Student: The target is a DUF4440 domain-containing protein from Siphonobacter.

Target sequence: MQVIEEILQHEERLRLAMIQSNVEMLDALVSDDVIVTDPAGYLLTKADDLAAHQSGQLRIESITPQEVKIKVLLETAIVFALMKLKVWVAEVAIEGLFRYTRVWHYSENRWQIVAAHISQAEEN

Starting minibinder: NNNIYRQSFIVGGRLITVEYDKDDNELFIKFEDIDEDEEDEFESDEDELKALLLILAFLRKVQQ

Computed backbone of the complex, before any changes:
Amino acid sequence: MQVIEEILQHEERLRLAMIQSNVEMLDALVSDDVIVTDPAGYLLTKADDLAAHQSGQLRIESITPQEVKIKVLLETAIVFALMKLKVWVAEVAIEGLFRYTRVWHYSENRWQIVAAHISQAEEN
Amino acid sequence: NNNIYRQSFIVGGRLITVEYDKDDNELFIKFEDIDEDEEDEFESDEDELKALLLILAFLRKVQQ
Repeated sequence: MQVIEEILQHEERLRLAMIQSNVEMLDALVSDDVIVTDPAGYLLTKADDLAAHQSGQLRIESITPQEVKIKVLLETAIVFALMKLKVWVAEVAIEGLFRYTRVWHYSENRWQIVAAHISQAEEN
Repeated sequence: NNNIYRQSFIVGGRLITVEYDKDDNELFIKFEDIDEDEEDEFESDEDELKALLLILAFLRKVQQ
């Protein structure tokens, strides 16, 4: 299976895991050393990400793809995903357009996310 | 072959355009609503799976 095909399949698994708050799958897809830049500019760890799902502080109702670009560089794949999100953060409903940049790295016979950046995009 | 392969699909009221650059190993996918008074998202996980399977089939064909 080609790298782009593998990354597309991993991206769908990630989308479902996020919507389902499937911590076991998120734990498998995300590197222990991941660094995520959130929309407010804070750097989050894997533990921060998993805890948001486990606590129920983050509830993702839907993730609807609008654009996806994938670039492959040897053992690394960089995904630029424009997504329409409907989420609950604690008791607050948020709906908007978000750009995710995710860096997938292949090691130990698997692909994992090693870095991500989340920014809010302007609606068009 | 000329390096860039493109195909479109209609799934769940959305036009999906896929562009694969074989030389750079880059993929671009655009999702557009066909009717402006319809929702701008897939209505079911079945549509998401169907879209994925169609994109994968296209990629396997152009990489042969």

All structures and binding effects here are computed predictions that only experiments could confirm.

The first trial is F31Y/E43M. Binder Phe31 rests against target Pro65 and Gln66, while binder Glu43 has no steady contact. Good idea or bad idea for binding?

Tutor: Good idea: predicted affinity rises, and this variant becomes the parent, the design that further substitutions build on. Tyr31 keeps the same contacts, including a backbone hydrogen bond with Gln66. Met43 grazes target Thr64, and binder Asp45 now reaches target Leu16. These small changes don't reveal which substitution helps.

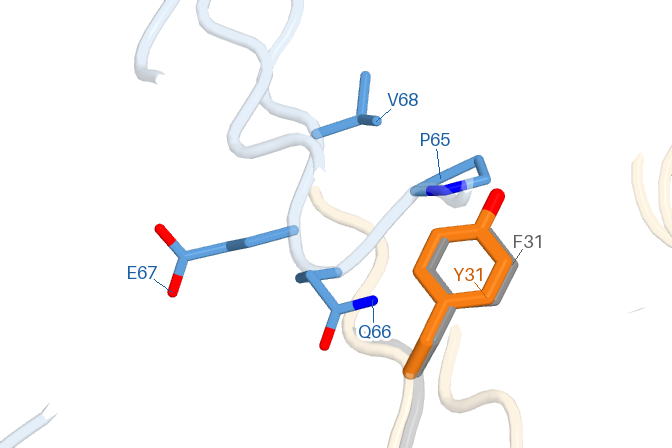
F31Y near target Pro65, Gln66, Glu67 and Val68, with the old side chain gray, the new one orange and target residues blue. These views use one predicted model apiece and draw its polar contacts as dashes; some don't hold up in repeat predictions, and the text doesn't count them.

Student: Binder Asn25 touches target Ile4 and Val72, and Phe28, on the same binder strand, lies against target Glu67 and Lys69. What is the expected affinity change for N25V/F28Y?

Tutor: None to speak of, so the parent stays. Val25 keeps those contacts and the backbone bond with Val72. Tyr28 hydrogen-bonds to Glu67 but leaves Lys69, and binder Tyr20 loses target Ile4, so gains and losses may cancel.

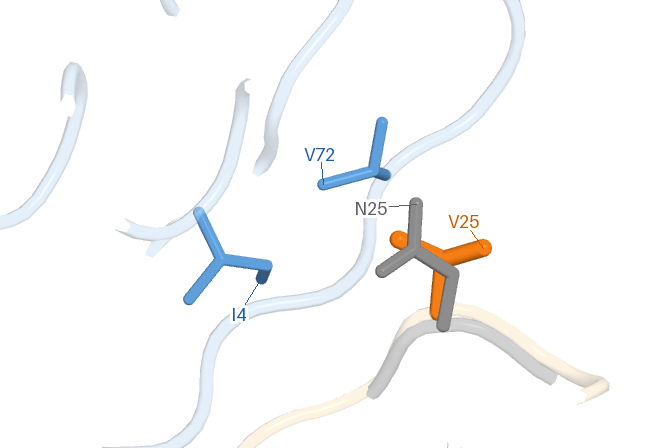
N25V beside target Ile4 and Val72.

Student: Binder loop residue Phe42 touches target Lys84 and Lys86, and helix residue Asp45 forms a salt bridge with target Arg15. How would you describe the impact of F42Y/D45W?

Tutor: Strongly negative, by prediction. Trp45 lies against target Arg15, Ile63 and Thr64 but cannot supply the salt bridge, and Tyr42 has no steady contact. Losing either the charge pair or the loop's hold could be responsible.

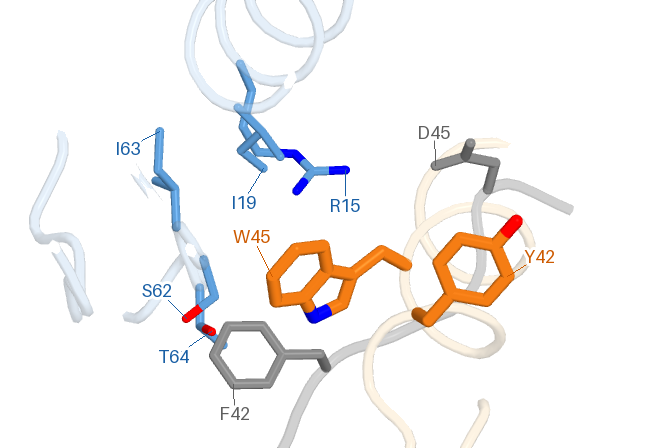
D45W and F42Y near target Arg15, Ile19, Ser62, Ile63 and Thr64, with the old binder laid onto the new pose.

Student: Would F28W/L49Y be a step backward? Phe28 spans target Glu67 and Lys69, while Leu49 only brushes target Glu12.

Tutor: No, the prediction is more like standing still. Trp28 exchanges that packing for a hydrogen bond to Glu67, and Tyr49 stays just as peripheral as leucine. The extra bulk seems to add little.

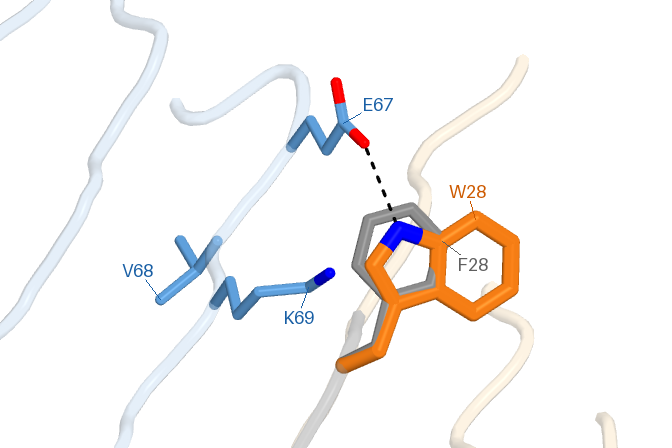
F28W beside target Glu67, Val68 and Lys69.

Student: F28Y/F42V alters the binder rings that meet target Glu67 and Lys69, and Lys84 and Lys86, respectively. Does it gain or lose affinity compared with the parent?

Tutor: Neither; modelled affinity is conserved. Tyr28 keeps its neighbours and adds a hydrogen bond to Glu67, while Val42 touches target Ser62 and Lys86. Position 42 apparently doesn't require a ring.

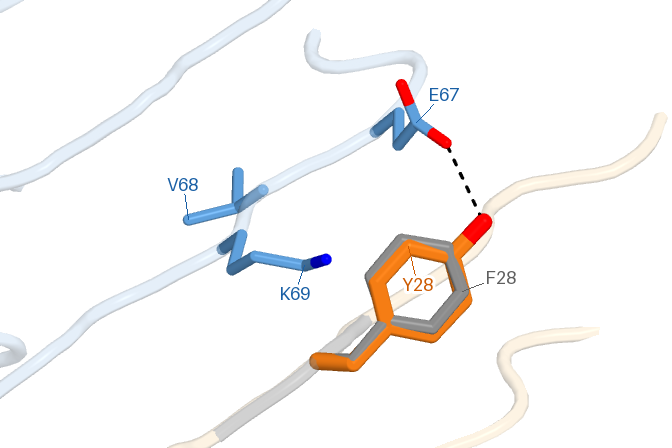
F28Y with target Glu67, Val68 and Lys69.

Student: Binder Glu41 has no steady contact in the parent, whereas Leu52 sits on the helix against target Leu8 and Glu12. Is E41A/L52A a good idea or a bad one?

Tutor: A bad one; predicted binding drops. Ala41 skims target Thr64, Ala52 makes no lasting contact, and binder Asp45 loses target Leu16. The likeliest cause is that alanine is too short to cover the hydrophobic Leu8 as Leu52 does.

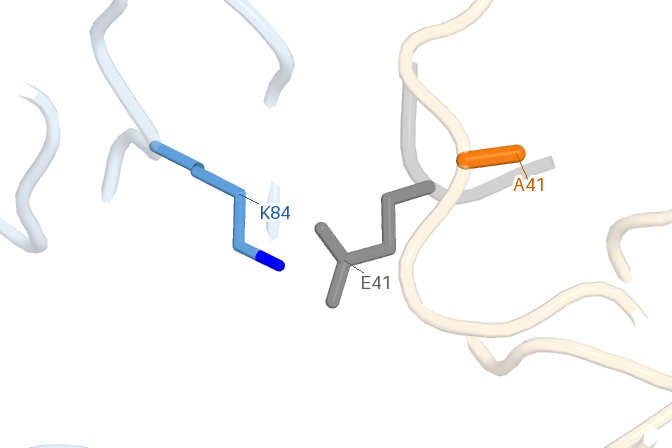
E41A near target Lys84.

Student: E41A/R60K pairs that same loop substitution with a change to Arg60, which forms a salt bridge with target Glu5. What affinity change is expected?

Tutor: Hardly any. Ala41 has no steady contact and Lys60 scarcely reaches Glu5, so that bridge looks dispensable. Since E41A is tolerated here, L52A more probably explains the previous loss.

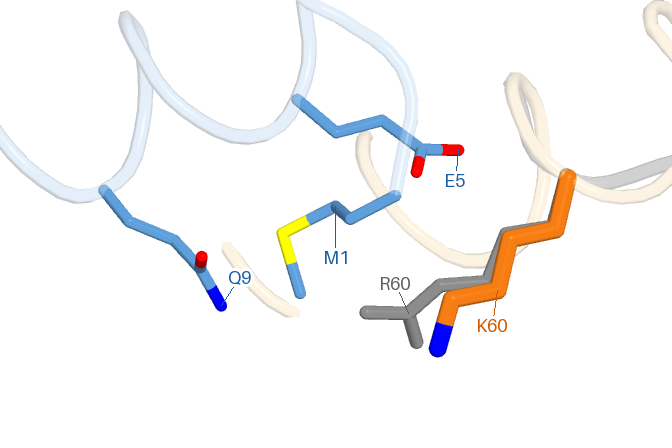
R60K near target Met1, Glu5 and Gln9.

Student: Ile10, on the binder's first strand, has no stable target contact, and Phe28 meets target Glu67 and Lys69. What impact does I10K/F28Y have on binding?

Tutor: Negligible, most likely, going by the prediction. Lys10 doesn't engage the target either. Tyr28 again hydrogen-bonds to Glu67, a bond that may gain little because water can satisfy both groups.

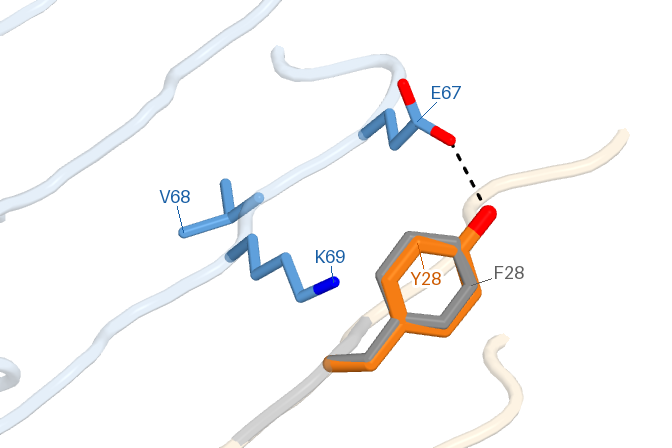
F28Y alongside target Glu67, Val68 and Lys69.

Student: Binder Leu27 nestles among target Ile4, Leu8 and Ile70, and Leu59 leans on target Glu5. Would L27D/L59Y be a step backward?

Tutor: Yes, computed binding worsens greatly. Asp27 keeps the backbone bond with Ile70 but loses Leu8, and binder Asn25 loses its backbone bond with target Val72. Tyr59 touches target Ile4, Glu5 and Leu8. A charge in that hydrophobic patch is probably costly, though the tyrosine could contribute.

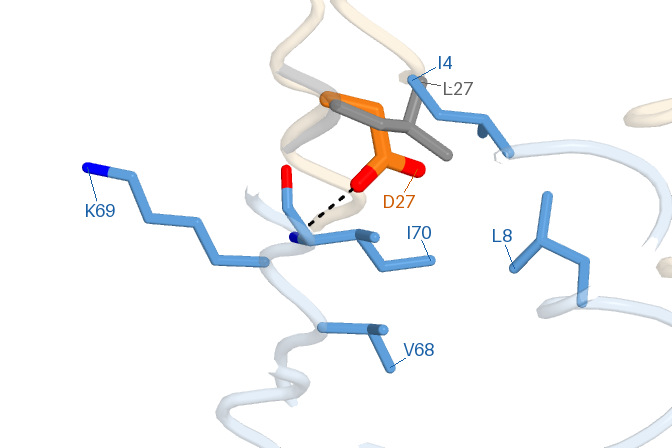
L27D among target Ile4, Leu8, Val68, Lys69 and Ile70.

Student: Binder Ile29 and Tyr31 pair their backbones with target Val68 and Gln66 and rest against those residues, with Tyr31 also on target Pro65. Does I29R/Y31L gain or lose affinity?

Tutor: It is predicted to lose a great deal. No reliable bound arrangement emerges, so there are no new contacts to interpret. Perhaps a long, charged arginine is incompatible with the nonpolar surface at Val68, but the substitutions aren't separated.

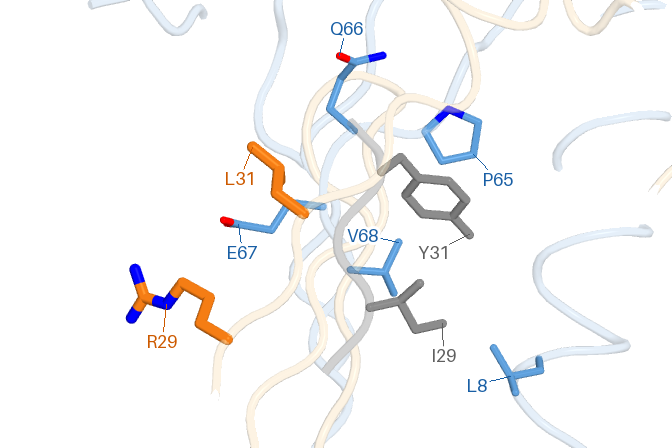
Y31L and I29R laid onto the parent's pose, near target Leu8, Pro65, Gln66, Glu67 and Val68.

Student: On the binder helix, Leu49 grazes target Glu12 and Leu59 contacts target Glu5. L49F/L59V: good idea or bad?

Tutor: Neither, really. Predicted binding holds steady. Phe49 finds no steady partner, Val59 touches target Ile4, and binder Ile55 picks up target Leu8. The helix seems able to accommodate a smaller nonpolar residue at 59.

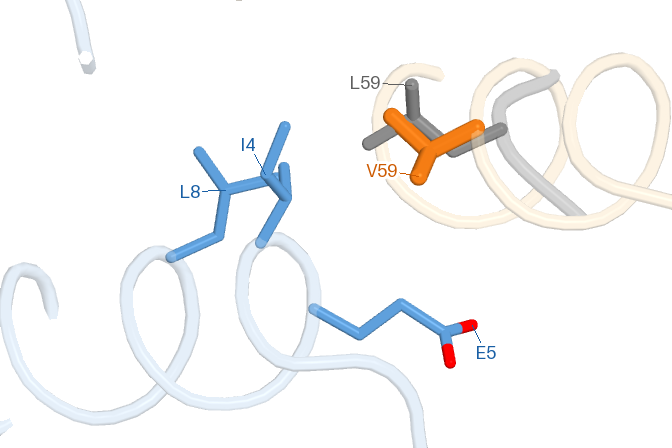
L59V near target Ile4, Glu5 and Leu8.

Student: What is the expected change for F28D/L52I? Phe28 covers target Glu67 and Lys69, and Leu52 covers target Leu8 and Glu12.

Tutor: A large decrease in predicted affinity. The binder shifts position, and although Asp28 forms a salt bridge with Lys69, it leaves Glu67, while Ile52 only just reaches Leu8. Binder Tyr20 and Asn25 lose packing too. A new charge pair apparently cannot make up for the poorer fit.

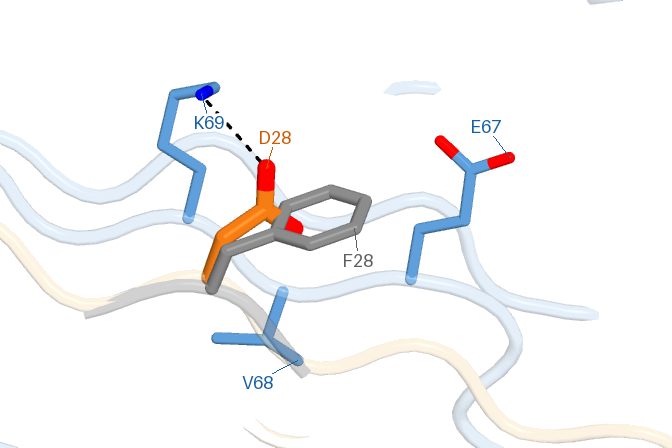
F28D beside target Glu67, Val68 and Lys69.

Student: Binder Glu41 lacks a steady partner, and Leu56 lies against target Glu5, Leu8 and Gln9. How would you describe the impact of E41N/L56I?

Tutor: Negligible, as modelled. Asn41 brushes target Thr64, and Ile56 keeps Glu5 and Gln9 while giving up Leu8. Reaching Leu8 from this position seems optional.

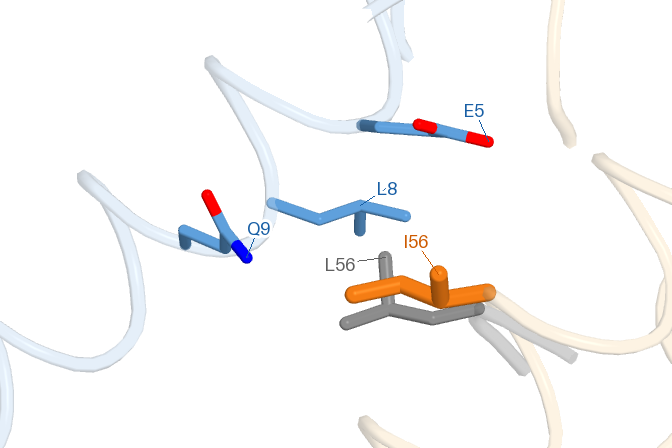
L56I with target Glu5, Leu8 and Gln9.

Student: Tyr20, on the binder's second strand, touches target Ile4, and Tyr31 touches target Pro65 and Gln66. Would Y20A/Y31N set the binder back?

Tutor: No, predicted binding stays about level. Ala20 merely skims target Met1. Asn31 keeps the backbone pairing with Gln66 and hydrogen-bonds to the backbone of Pro65, while the binder loop gains contacts with target Thor64, Lys84 and Leu85. Neither ring looks essential, though the loop may be compensating.

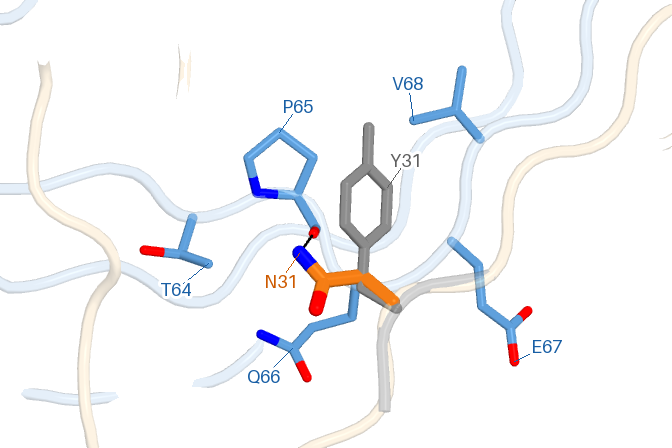
Y31N along target Thr64, Pro65, Gln66, Glu67 and Val68.

Student: Y20K/E41P replaces that same tyrosine on target Ile4, along with the binder's unengaged Glu41. Is affinity gained or lost?

Tutor: Neither; computed affinity is conserved. Lys20 has only glancing contact with Ile4, as does Pro41 with target Thr64, and binder Asp40 comes near the like-charged target Glu95. Both substituted positions appear permissive.

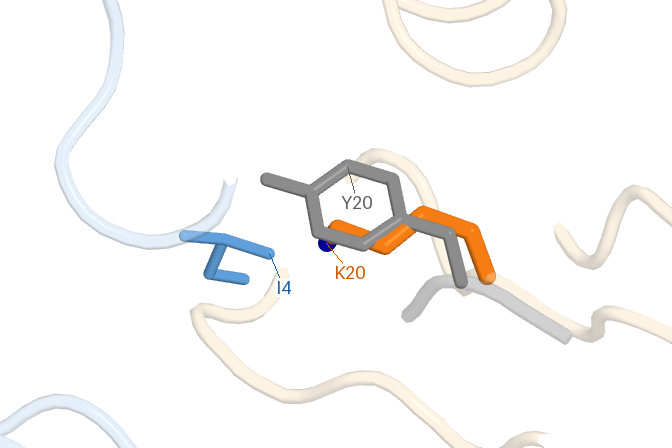
Y20K beside target Ile4.

Student: With Phe28 on target Glu67 and Lys69, and Leu59 on target Glu5, is F28S/L59R a good or bad idea?

Tutor: Bad; predicted binding falls steeply. Ser28 hardly reaches target Val68 and Lys69, and Arg59 lies against target Gln2 and Ile4 without pairing with Glu5. The cause could be lost bulk at 28, a charge beside Ile4, or both.

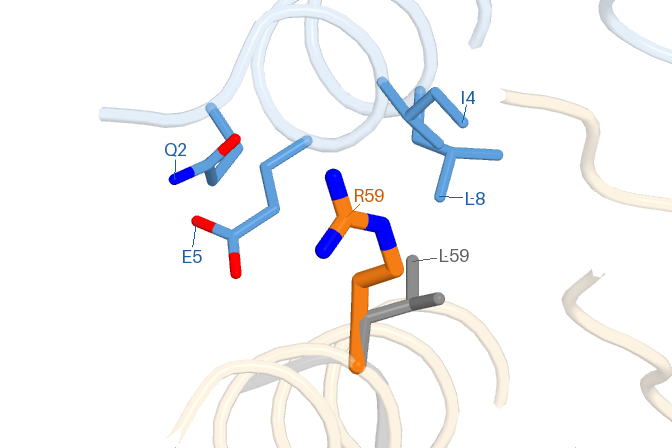
L59R near target Gln2, Ile4, Glu5 and Leu8.

Student: Binder Leu27 contacts target Ile4, Leu8 and Ile70, and Gln63, at the helix end, contacts target Gln2. What change is expected for L27N/Q63H?

Tutor: A large decrease in modelled affinity. Asn27 keeps its backbone bond with Ile70 but packs only against Ile4, and His63 meets target Met1. The backbone bond between binder Asn25 and target Val72 disappears, as with Asp27. This suggests that even an uncharged polar group suits the patch poorly.

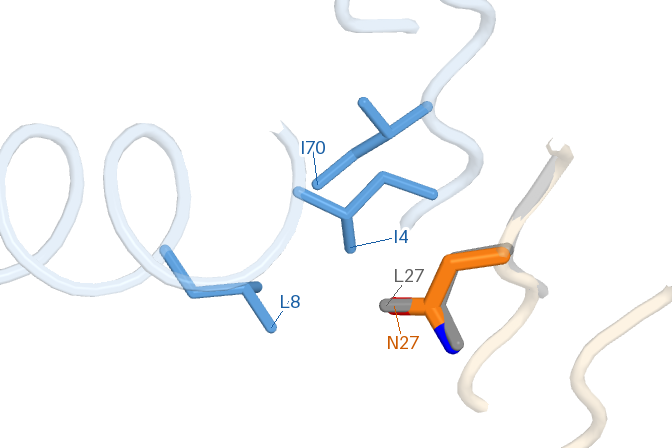
L27N among target Ile4, Leu8 and Ile70.

Student: L27V/F28I changes the leucine in that patch and the neighbouring ring on target Glu67 and Lys69. What is the impact?

Tutor: Most likely negligible, according to the prediction. Val27 holds Ile4 and Ile70, Ile28 touches Glu67, and binder Ile29 takes up contact with target Leu8. Both new residues are nonpolar and favor strands, which may explain the tolerance.

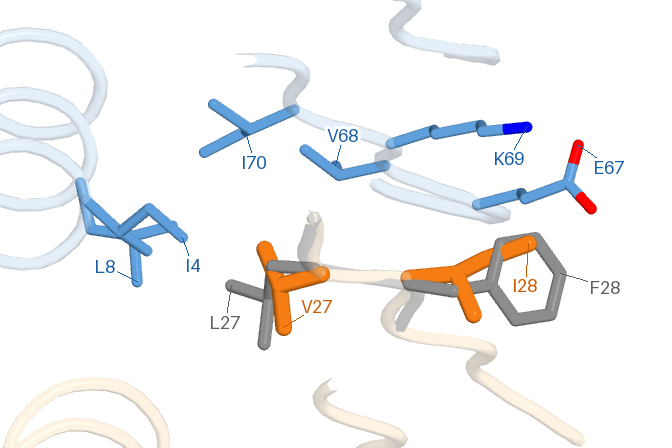
L27V and F28I with target Ile4, Leu8, Glu67, Val68, Lys69 and Ile70.

Student: Binder Asn25 sits against target Ile4 and Val72. Binder Glu48 touches target Arg15 and Pro65, close to target Glu12. Would N25V/E48V be a step backward?

Tutor: No, a step forward in predicted binding, and it becomes the parent. Both valines keep the earlier packing. Binder Met43 gains a backbone hydrogen bond to target Thr64 and Phe42 reaches target Leu85, though binder Arg14 loses its bond to Pro65. N25V made little difference alongside F28Y, so E48V is the likelier contributor, plausibly by removing repulsion with Glu12, although it never appears alone.

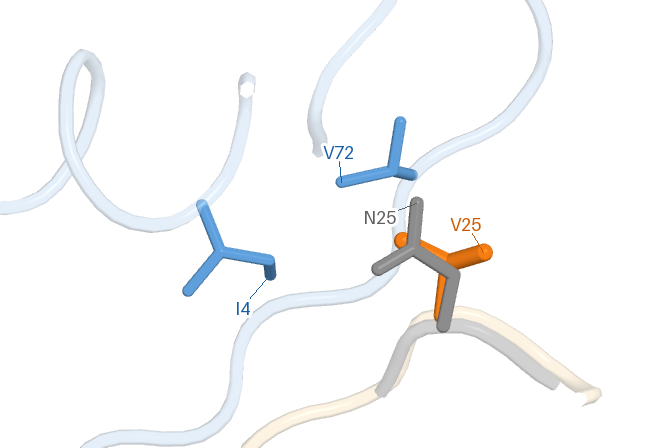
N25V next to target Ile4 and Val72.

Student: Which design is best overall?

Tutor: The one carrying N25V/F31Y/E43M/E48V. It is predicted to bind far better than the starting design, and its interface is modelled with confidence.

Final sequence: NNNIYRQSFIVGGRLITVEYDKDDVELFIKYEDIDEDEEDEFMSDEDVLKALLLILAFLRKVQQ

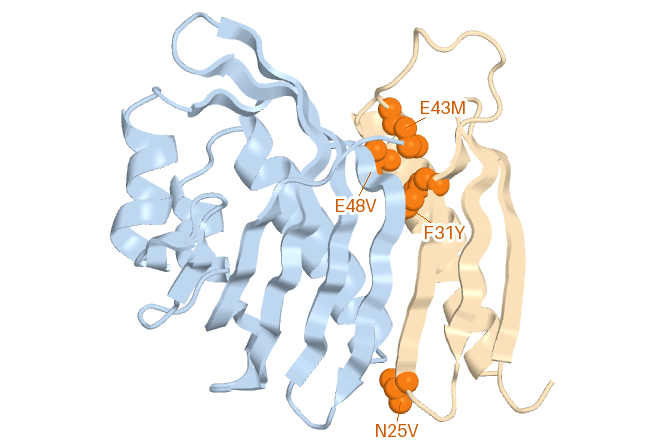
The whole final complex, with the target pale blue, the binder pale orange and side chains that differ from the start as orange spheres.

Student: So what does this target want from a binder?

Tutor: The predictions favor a strand whose residues 25, 27, 29 and 31 pair their backbones with target Val72, Ile70, Val68 and Gln66, together with a helix covering target Leu8. Because substitutions come in pairs, individual preferences are inferences. On the strand, they point to leucine or valine at 27, an aromatic residue or isoleucine at 28, and keeping Ile29. On the helix, they point to Leu52, Asp45 opposite target Arg15, and an uncharged residue such as valine at 48, near target Glu12. The binder's Phe42 and Met43 add loop contacts, while positions 20, 41 and 49 accept varied side chains.

The predictions disfavor polar residues at 27, small polar ones at 28, and shortening or reshaping Leu52. Arginine at 29, tryptophan at 45, tyrosine at 42, and tyrosine or arginine at 59 are also suspect, each appearing only in a large predicted loss. Overall, they favor preserving strand pairing and nonpolar fit over adding hydrogen bonds or salt bridges to target Glu67 and Lys69.